Biochemist: The target is an EthD domain-containing protein from leotiomyceta: MTYTVTVLYPNEVEAKYNYEYYLSHHMPLVDKHWKKYNLQGWNVLKFGPGPTEDRIPYSFGCTLFFEDERAVKRAFEGPEAGDVLGDIENFSNKQPSFLFGEQIGTGGSVGGD

The starting minibinder is: DIEAEMEAFAENANEDEVFRFFLRNFFRYFRFIRRMLYAESGGESSEEIEAKIAEARRSYMRLFRRLMRRARARQ

Predicted starting complex, target first:
């Protein structure tokens, strides 16, 4: 069952994020290093205030889609994980939050990669 | 010493608890280590300091992997 790791960066006044580095360096690094652990894909989202929220708790983040939970553990236990996690300080001065869980549903076009 | 803390925590922790401890403390630990090493630098170059940080990171990762294997073997 597809298993996900969602990494979210807080929306705080003191937060400083380099989105260009994140998209052009960090996410490619993650993809390169963790593809062999069956990282199947990823998304990046930037959040803004919605019509029902006065403030948002997170500014941006990603979801990583792995083949299964074992794949996630192999990636974090692999020799590359220190470089991946250590790269975060190059684009963020804040500690991210990690959410782990099963993908319990999906929808949309099968051909729409 | 975060490595000693992780090893002590892991004595009675399951696999998921070890993983959570590792990840929760990774960023706190390396932010602290960086600050300490740069504050206490007497004549070391930034390259030398960054090498020490990288070695500390490798050591923390090795410990994490060992403790995960140990927790898994106890299941």

Structural biologist: Every structure and every effect on binding here is computed, not measured.

Biochemist: Say we engineer F19N/R65N into the binder. Phe19, on helix 2, touches target Phe76 and Phe100; Arg65, on helix 3, touches target Glu77 and hydrogen-bonds to the Gly78 backbone. Predicted gain, loss, or no real change?

Structural biologist: A large predicted loss. The binder can't be placed reliably, so there are no new contacts to read. Polar asparagine probably suits those two aromatic rings poorly, though either mutation could be responsible.

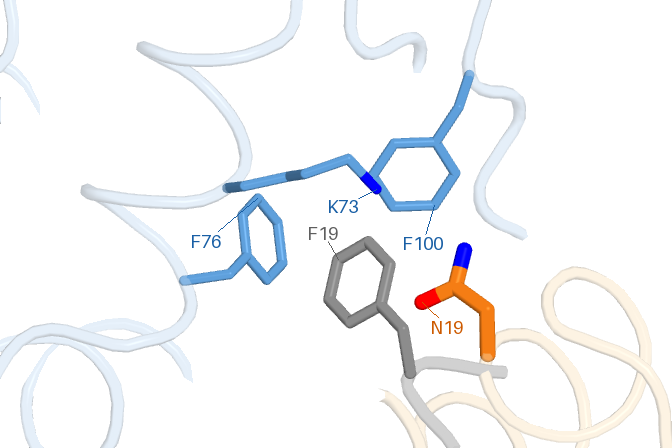
F19N beside target Lys73, Phe76 and Phe100, with the old side chain gray, the new one orange and target residues blue. Dashes in these pictures mark polar contacts in a single prediction; only those that persist from model to model count as bonds in the text.

Biochemist: Binder Leu23, on helix 2, lies against target Phe76, Leu85, Phe98 and Phe100. How does L23A look?

Structural biologist: Promising: predicted binding improves, and this becomes the parent sequence. Ala23 keeps only Phe100, but binder Phe26 now reaches target Ile88 and Phe98, and binder Phe30 reaches target Leu85. A smaller side chain may let the neighbouring rings settle closer.

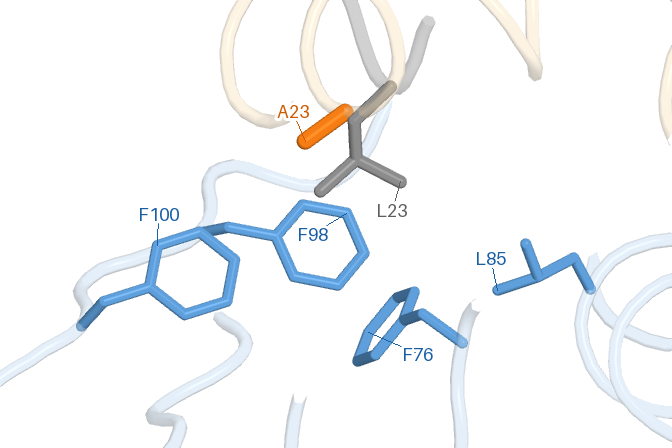
L23A with target Phe76, Leu85, Phe98 and Phe100.

Biochemist: On helix 2, binder Phe19 meets target Phe76 and Phe100, while binder Phe22 meets target Leu85. F19V/F22Y: good idea or bad?

Structural biologist: Bad idea; modelled binding drops sharply, with no dependable placement of the binder. Valine may be too short to cover the rings, or tyrosine's hydroxyl may be costly to bury. This step can't separate the two.

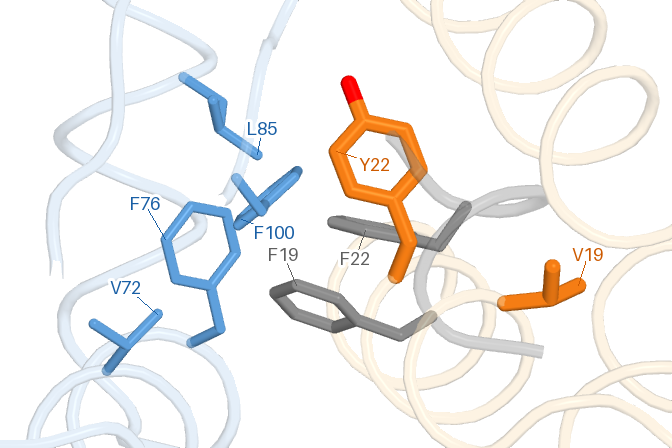
F19V/F22Y with target Val72, Phe76, Leu85 and Phe100.

Biochemist: Binder Phe26, on helix 2, contacts target Leu85, Ile88 and Phe98. Would you expect F26L to be affinity-enhancing, affinity-reducing or affinity-neutral?

Structural biologist: Affinity-reducing, by prediction. Leu26 retains only Leu85. Leucine is still hydrophobic, but apparently lacks the ring's breadth to span this patch.

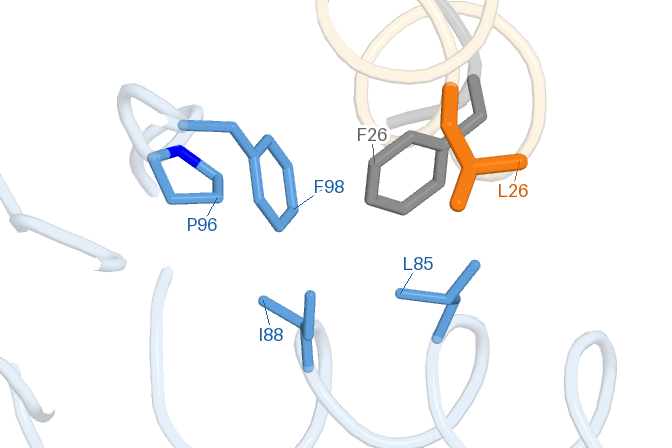
F26L with target Leu85, Ile88, Pro96 and Phe98.

Biochemist: Binder Arg28, on helix 2, grazes target Gln95, and binder Met68, on helix 3, rests against target Glu77. Does R28A/M68L reduce the modelled hold on the target?

Structural biologist: Yes, the predicted hold is reduced. Ala28 has no lasting contact, Leu68 still touches Glu77, and binder Asp16 loses its salt bridge to target Lys73. The binder may shift a little, though I can't say through which mutation.

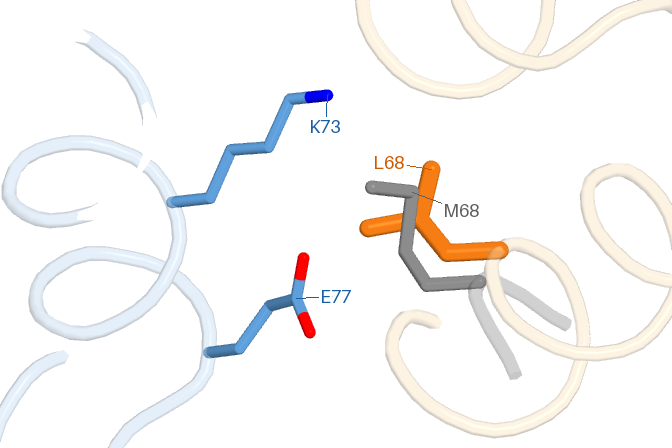
M68L with target Lys73 and Glu77.

Biochemist: Binder Phe30, on helix 2, covers target Leu85 and Gly86; binder Arg72, on helix 3, forms a salt bridge with target Glu77. Is predicted binding lost with F30H/R72Q?

Structural biologist: Yes, computed binding declines steeply. His30 only brushes Gly86, and Gln72 makes a hydrogen bond to Glu77 in place of the salt bridge. Reduced nonpolar contact and the lost charge pairing could both contribute.

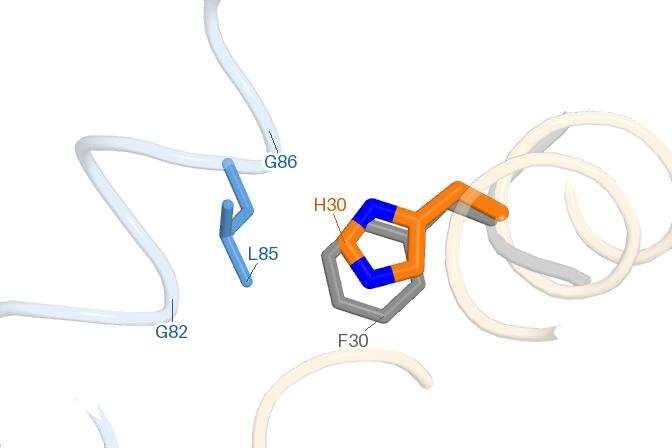
F30H with target Gly82, Leu85 and Gly86.

Biochemist: Binder Arg34, on helix 2, and Arg57, on helix 3, both form salt bridges with target Glu89. Say we introduce R34I/R57N. Gain, loss, or no real change?

Structural biologist: A large loss in predicted binding. Ile34 still lies against Glu89, while Asn57 just skims target Gly86. Neither is charged, so the likely cost is depriving the glutamate of both positive partners; each arginine's share is unknown.

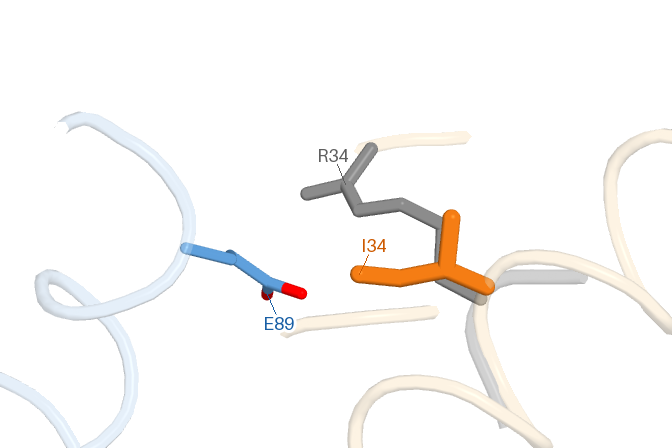
R34I with target Glu89.

Biochemist: Binder Ile2, on helix 1, has no consistent contact with the target. How does I2V look?

Structural biologist: Unremarkable, with predicted binding essentially unchanged. Val2 makes no lasting contact either, as you might expect of a conservative mutation away from the interface. The parent sequence still carries only L23A.

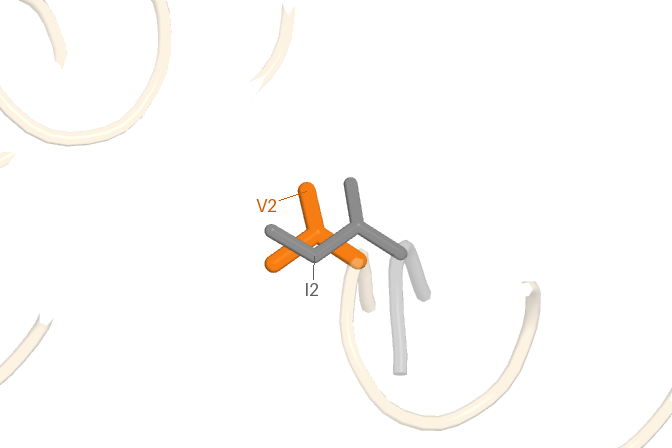
I2V, with no target residue near enough to draw.

Biochemist: Back on helix 2, binder Phe22 touches target Leu85, and binder Ala23 touches target Phe100. F22R/A23Y: good idea or bad?

Structural biologist: Bad idea; expected binding falls a long way. Arg22 hydrogen-bonds to the backbone of target Phe76, and Tyr23 touches the same target residues Leu23 does in the starting design. More contacts needn't mean a better fit: bulk at 23 may prop the helix away, though putting a charge at 22 could also hurt.

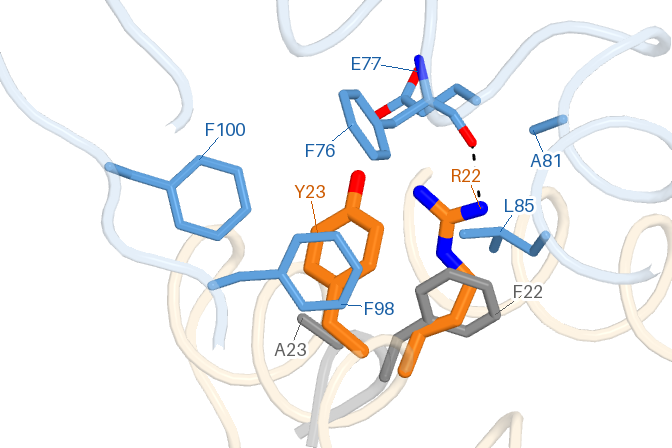
F22R/A23Y with target Phe76, Leu85, Phe98 and Phe100.

Biochemist: Binder Phe27, on helix 2, nestles against target Ile88, Glu89 and the loop from Asn93 to Pro96. How would you categorise F27L?

Structural biologist: Strongly affinity-reducing in the prediction. Leu27 keeps only target Ile88 and Gln95. It seems to take a broad, flat ring to fill the space between the target's helix and loop.

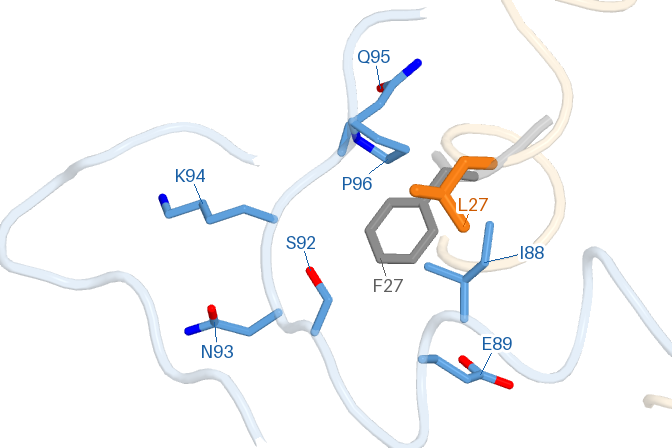
F27L with target Ile88, Glu89 and Ser92 through Pro96.

Biochemist: Binder Phe64, on helix 3, leans on target Phe76 and Glu77. Does F64I loosen the predicted hold?

Structural biologist: Yes, the modelled hold is much weaker. Ile64 makes no persistent contact, and binder Glu15 and Asp16 each lose a contact with target Lys73. The shorter, branched side chain probably can't reach Phe76, leaving this end of the interface less supported.

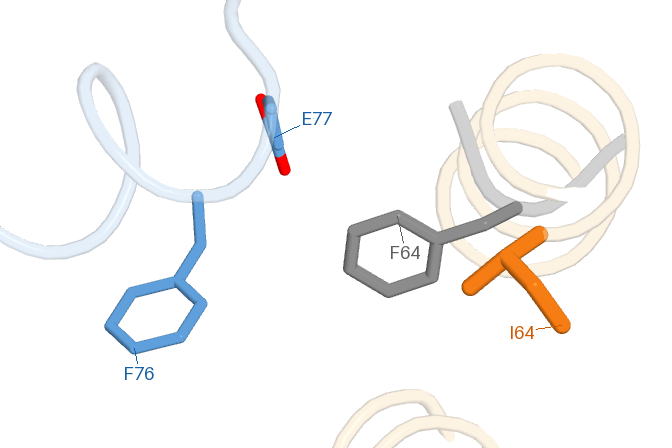
F64I with target Phe76 and Glu77.

Biochemist: Binder Phe22 sits against target Leu85, and binder Phe27 against target Ile88, Glu89 and that loop. Is predicted binding lost with F22M/F27Y?

Structural biologist: No, it's predicted to improve, and both mutations join the parent sequence. Met22 touches target Phe76 instead. Tyr27 keeps the ring's contacts and adds hydrogen bonds to the backbone of target Ser92 and Lys94, while binder Arg58 gains a salt bridge to target Asp83. The hydroxyl plausibly anchors the ring to the loop, but neither mutation is tested alone, so neither gets the credit.

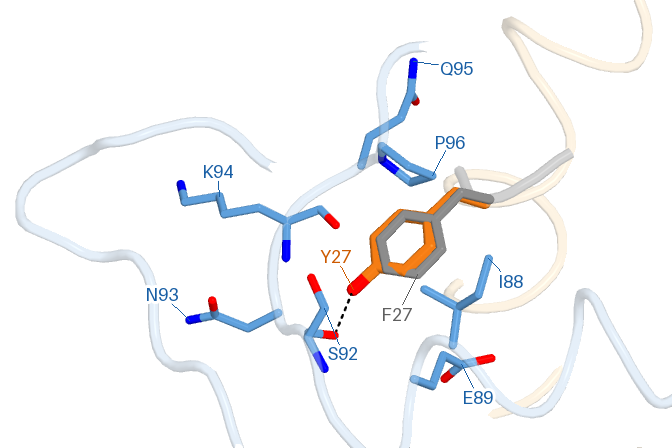
F27Y with target Ile88, Glu89 and Ser92 through Pro96.

Biochemist: Binder Phe19 still contacts target Phe76 and Phe100, and binder Phe30 contacts target Leu85 and Gly86. Say we make F19L/F30Q. Gain, loss, or no real change?

Structural biologist: No real change in computed binding, so the parent sequence stays. Leu19 touches both rings. Gln30 gives up Leu85 but hydrogen-bonds to target Glu89 and the Gly86 backbone, which may offset the lost nonpolar contact.

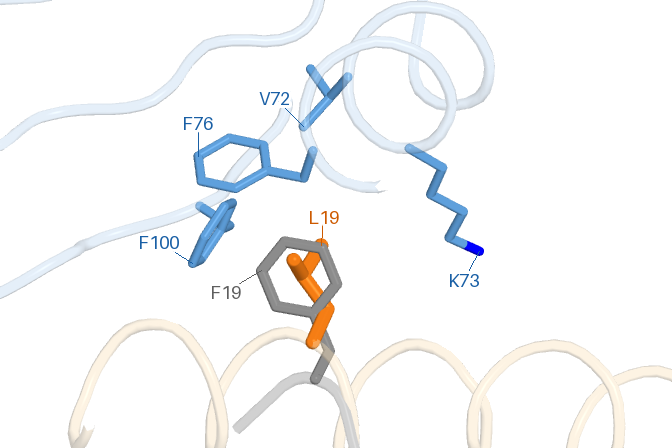
F19L with target Val72, Lys73, Phe76 and Phe100.

Biochemist: That leaves binder Phe30 over target Leu85 and Gly86. How does F30R look?

Structural biologist: Poor; predicted binding deteriorates greatly. Arg30 touches Gly86 and forms a salt bridge with target Glu89, but binder Met22 loses target Phe76 and binder Phe26 loses target Ile88. Glutamine also gives up Leu85, so that alone can't explain it. Perhaps another long, positive side chain near binder Arg34 and Arg57 disturbs the fit.

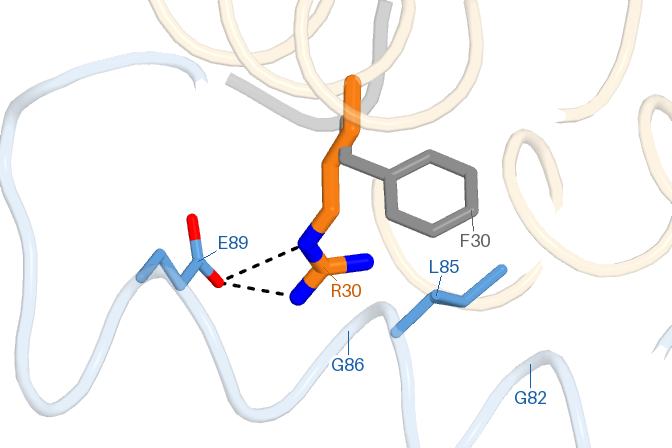
F30R with target Gly82, Leu85, Gly86 and Glu89.

Biochemist: Binder Arg20 is on helix 2 but has no regular partner on the target. R20A: good idea or bad?

Structural biologist: Neither, really. Predicted binding holds steady, and the mutation isn't kept. Ala20 has no regular partner either. Binder Ala23 picks up target Phe98 and binder Met68 picks up target Lys73, apparently to little effect.

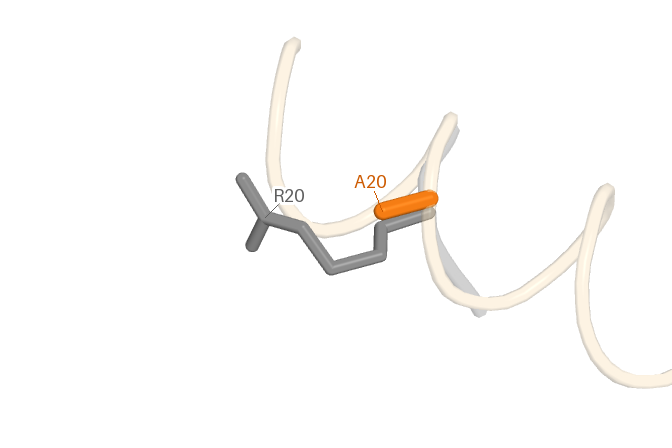
R20A, with no target residue close enough to show.

Biochemist: Binder Phe19 lies against target Phe76 and Phe100, while binder Ser59, on helix 3, has no stable contact. How would you categorise F19L/S59R?

Structural biologist: Affinity-neutral, as modelled, so neither is carried forward. Leu19 again meets both rings, and Arg59 doesn't engage the target consistently. Nearby contacts trade off: binder Met22 gains target Leu85, while binder Arg58 loses its salt bridge to target Asp83. Leucine seems an adequate stand-in at 19.

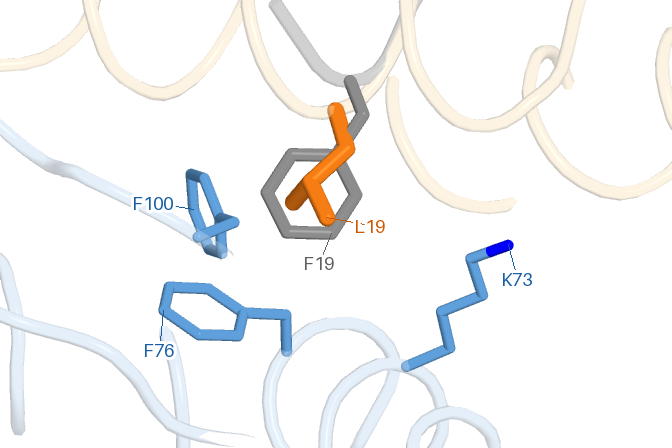
F19L with target Lys73, Phe76 and Phe100.

Biochemist: Which design comes out best overall?

Structural biologist: The one carrying F22M/L23A/F27Y, predicted to bind far better than the start, with a confidently modelled interface: DIEAEMEAFAENANEDEVFRFMARNFYRYFRFIRRMLYAESGGESSEEIEAKIAEARRSYMRLFRRLMRRARARQ

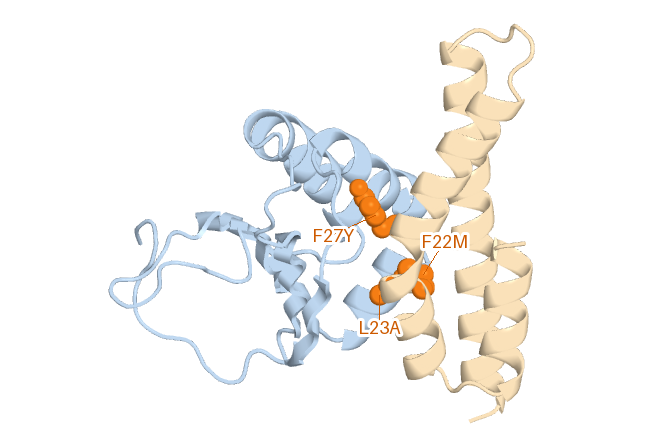
The whole final complex, with the target pale blue, the binder pale orange and side chains that differ from the start as orange spheres.

Biochemist: So what does this target want from a binder?

Structural biologist: The predictions favor a hydrophobic face on helix 2, sized to fit target Phe76, Leu85, Ile88, Phe98 and Phe100. Binder position 19 suits phenylalanine or leucine; asparagine and valine appear only in pairs that fare much worse. Position 23 does better with alanine than leucine, and 26 with phenylalanine than leucine. Position 27 wants an aromatic ring against the target's loop, and the best design has tyrosine there, bonding to the backbone, together with methionine at 22. Position 30 takes phenylalanine, or glutamine alongside Leu19. On helix 3, the predictions favor keeping the Phe64 ring against target Phe76 and Glu77.

Around that core, they favor arginines facing the target's acidic residues: the best design pairs binder Arg34 and Arg57 with Glu89, binder Arg58 with Asp83, and binder Arg72 with Glu77, though none is tested alone. They argue against shrinking the rings at 26, 27 or 64, restoring bulk at 23, removing both arginines at 34 and 57, and putting arginine at 30, where a new salt bridge comes with much weaker predicted binding.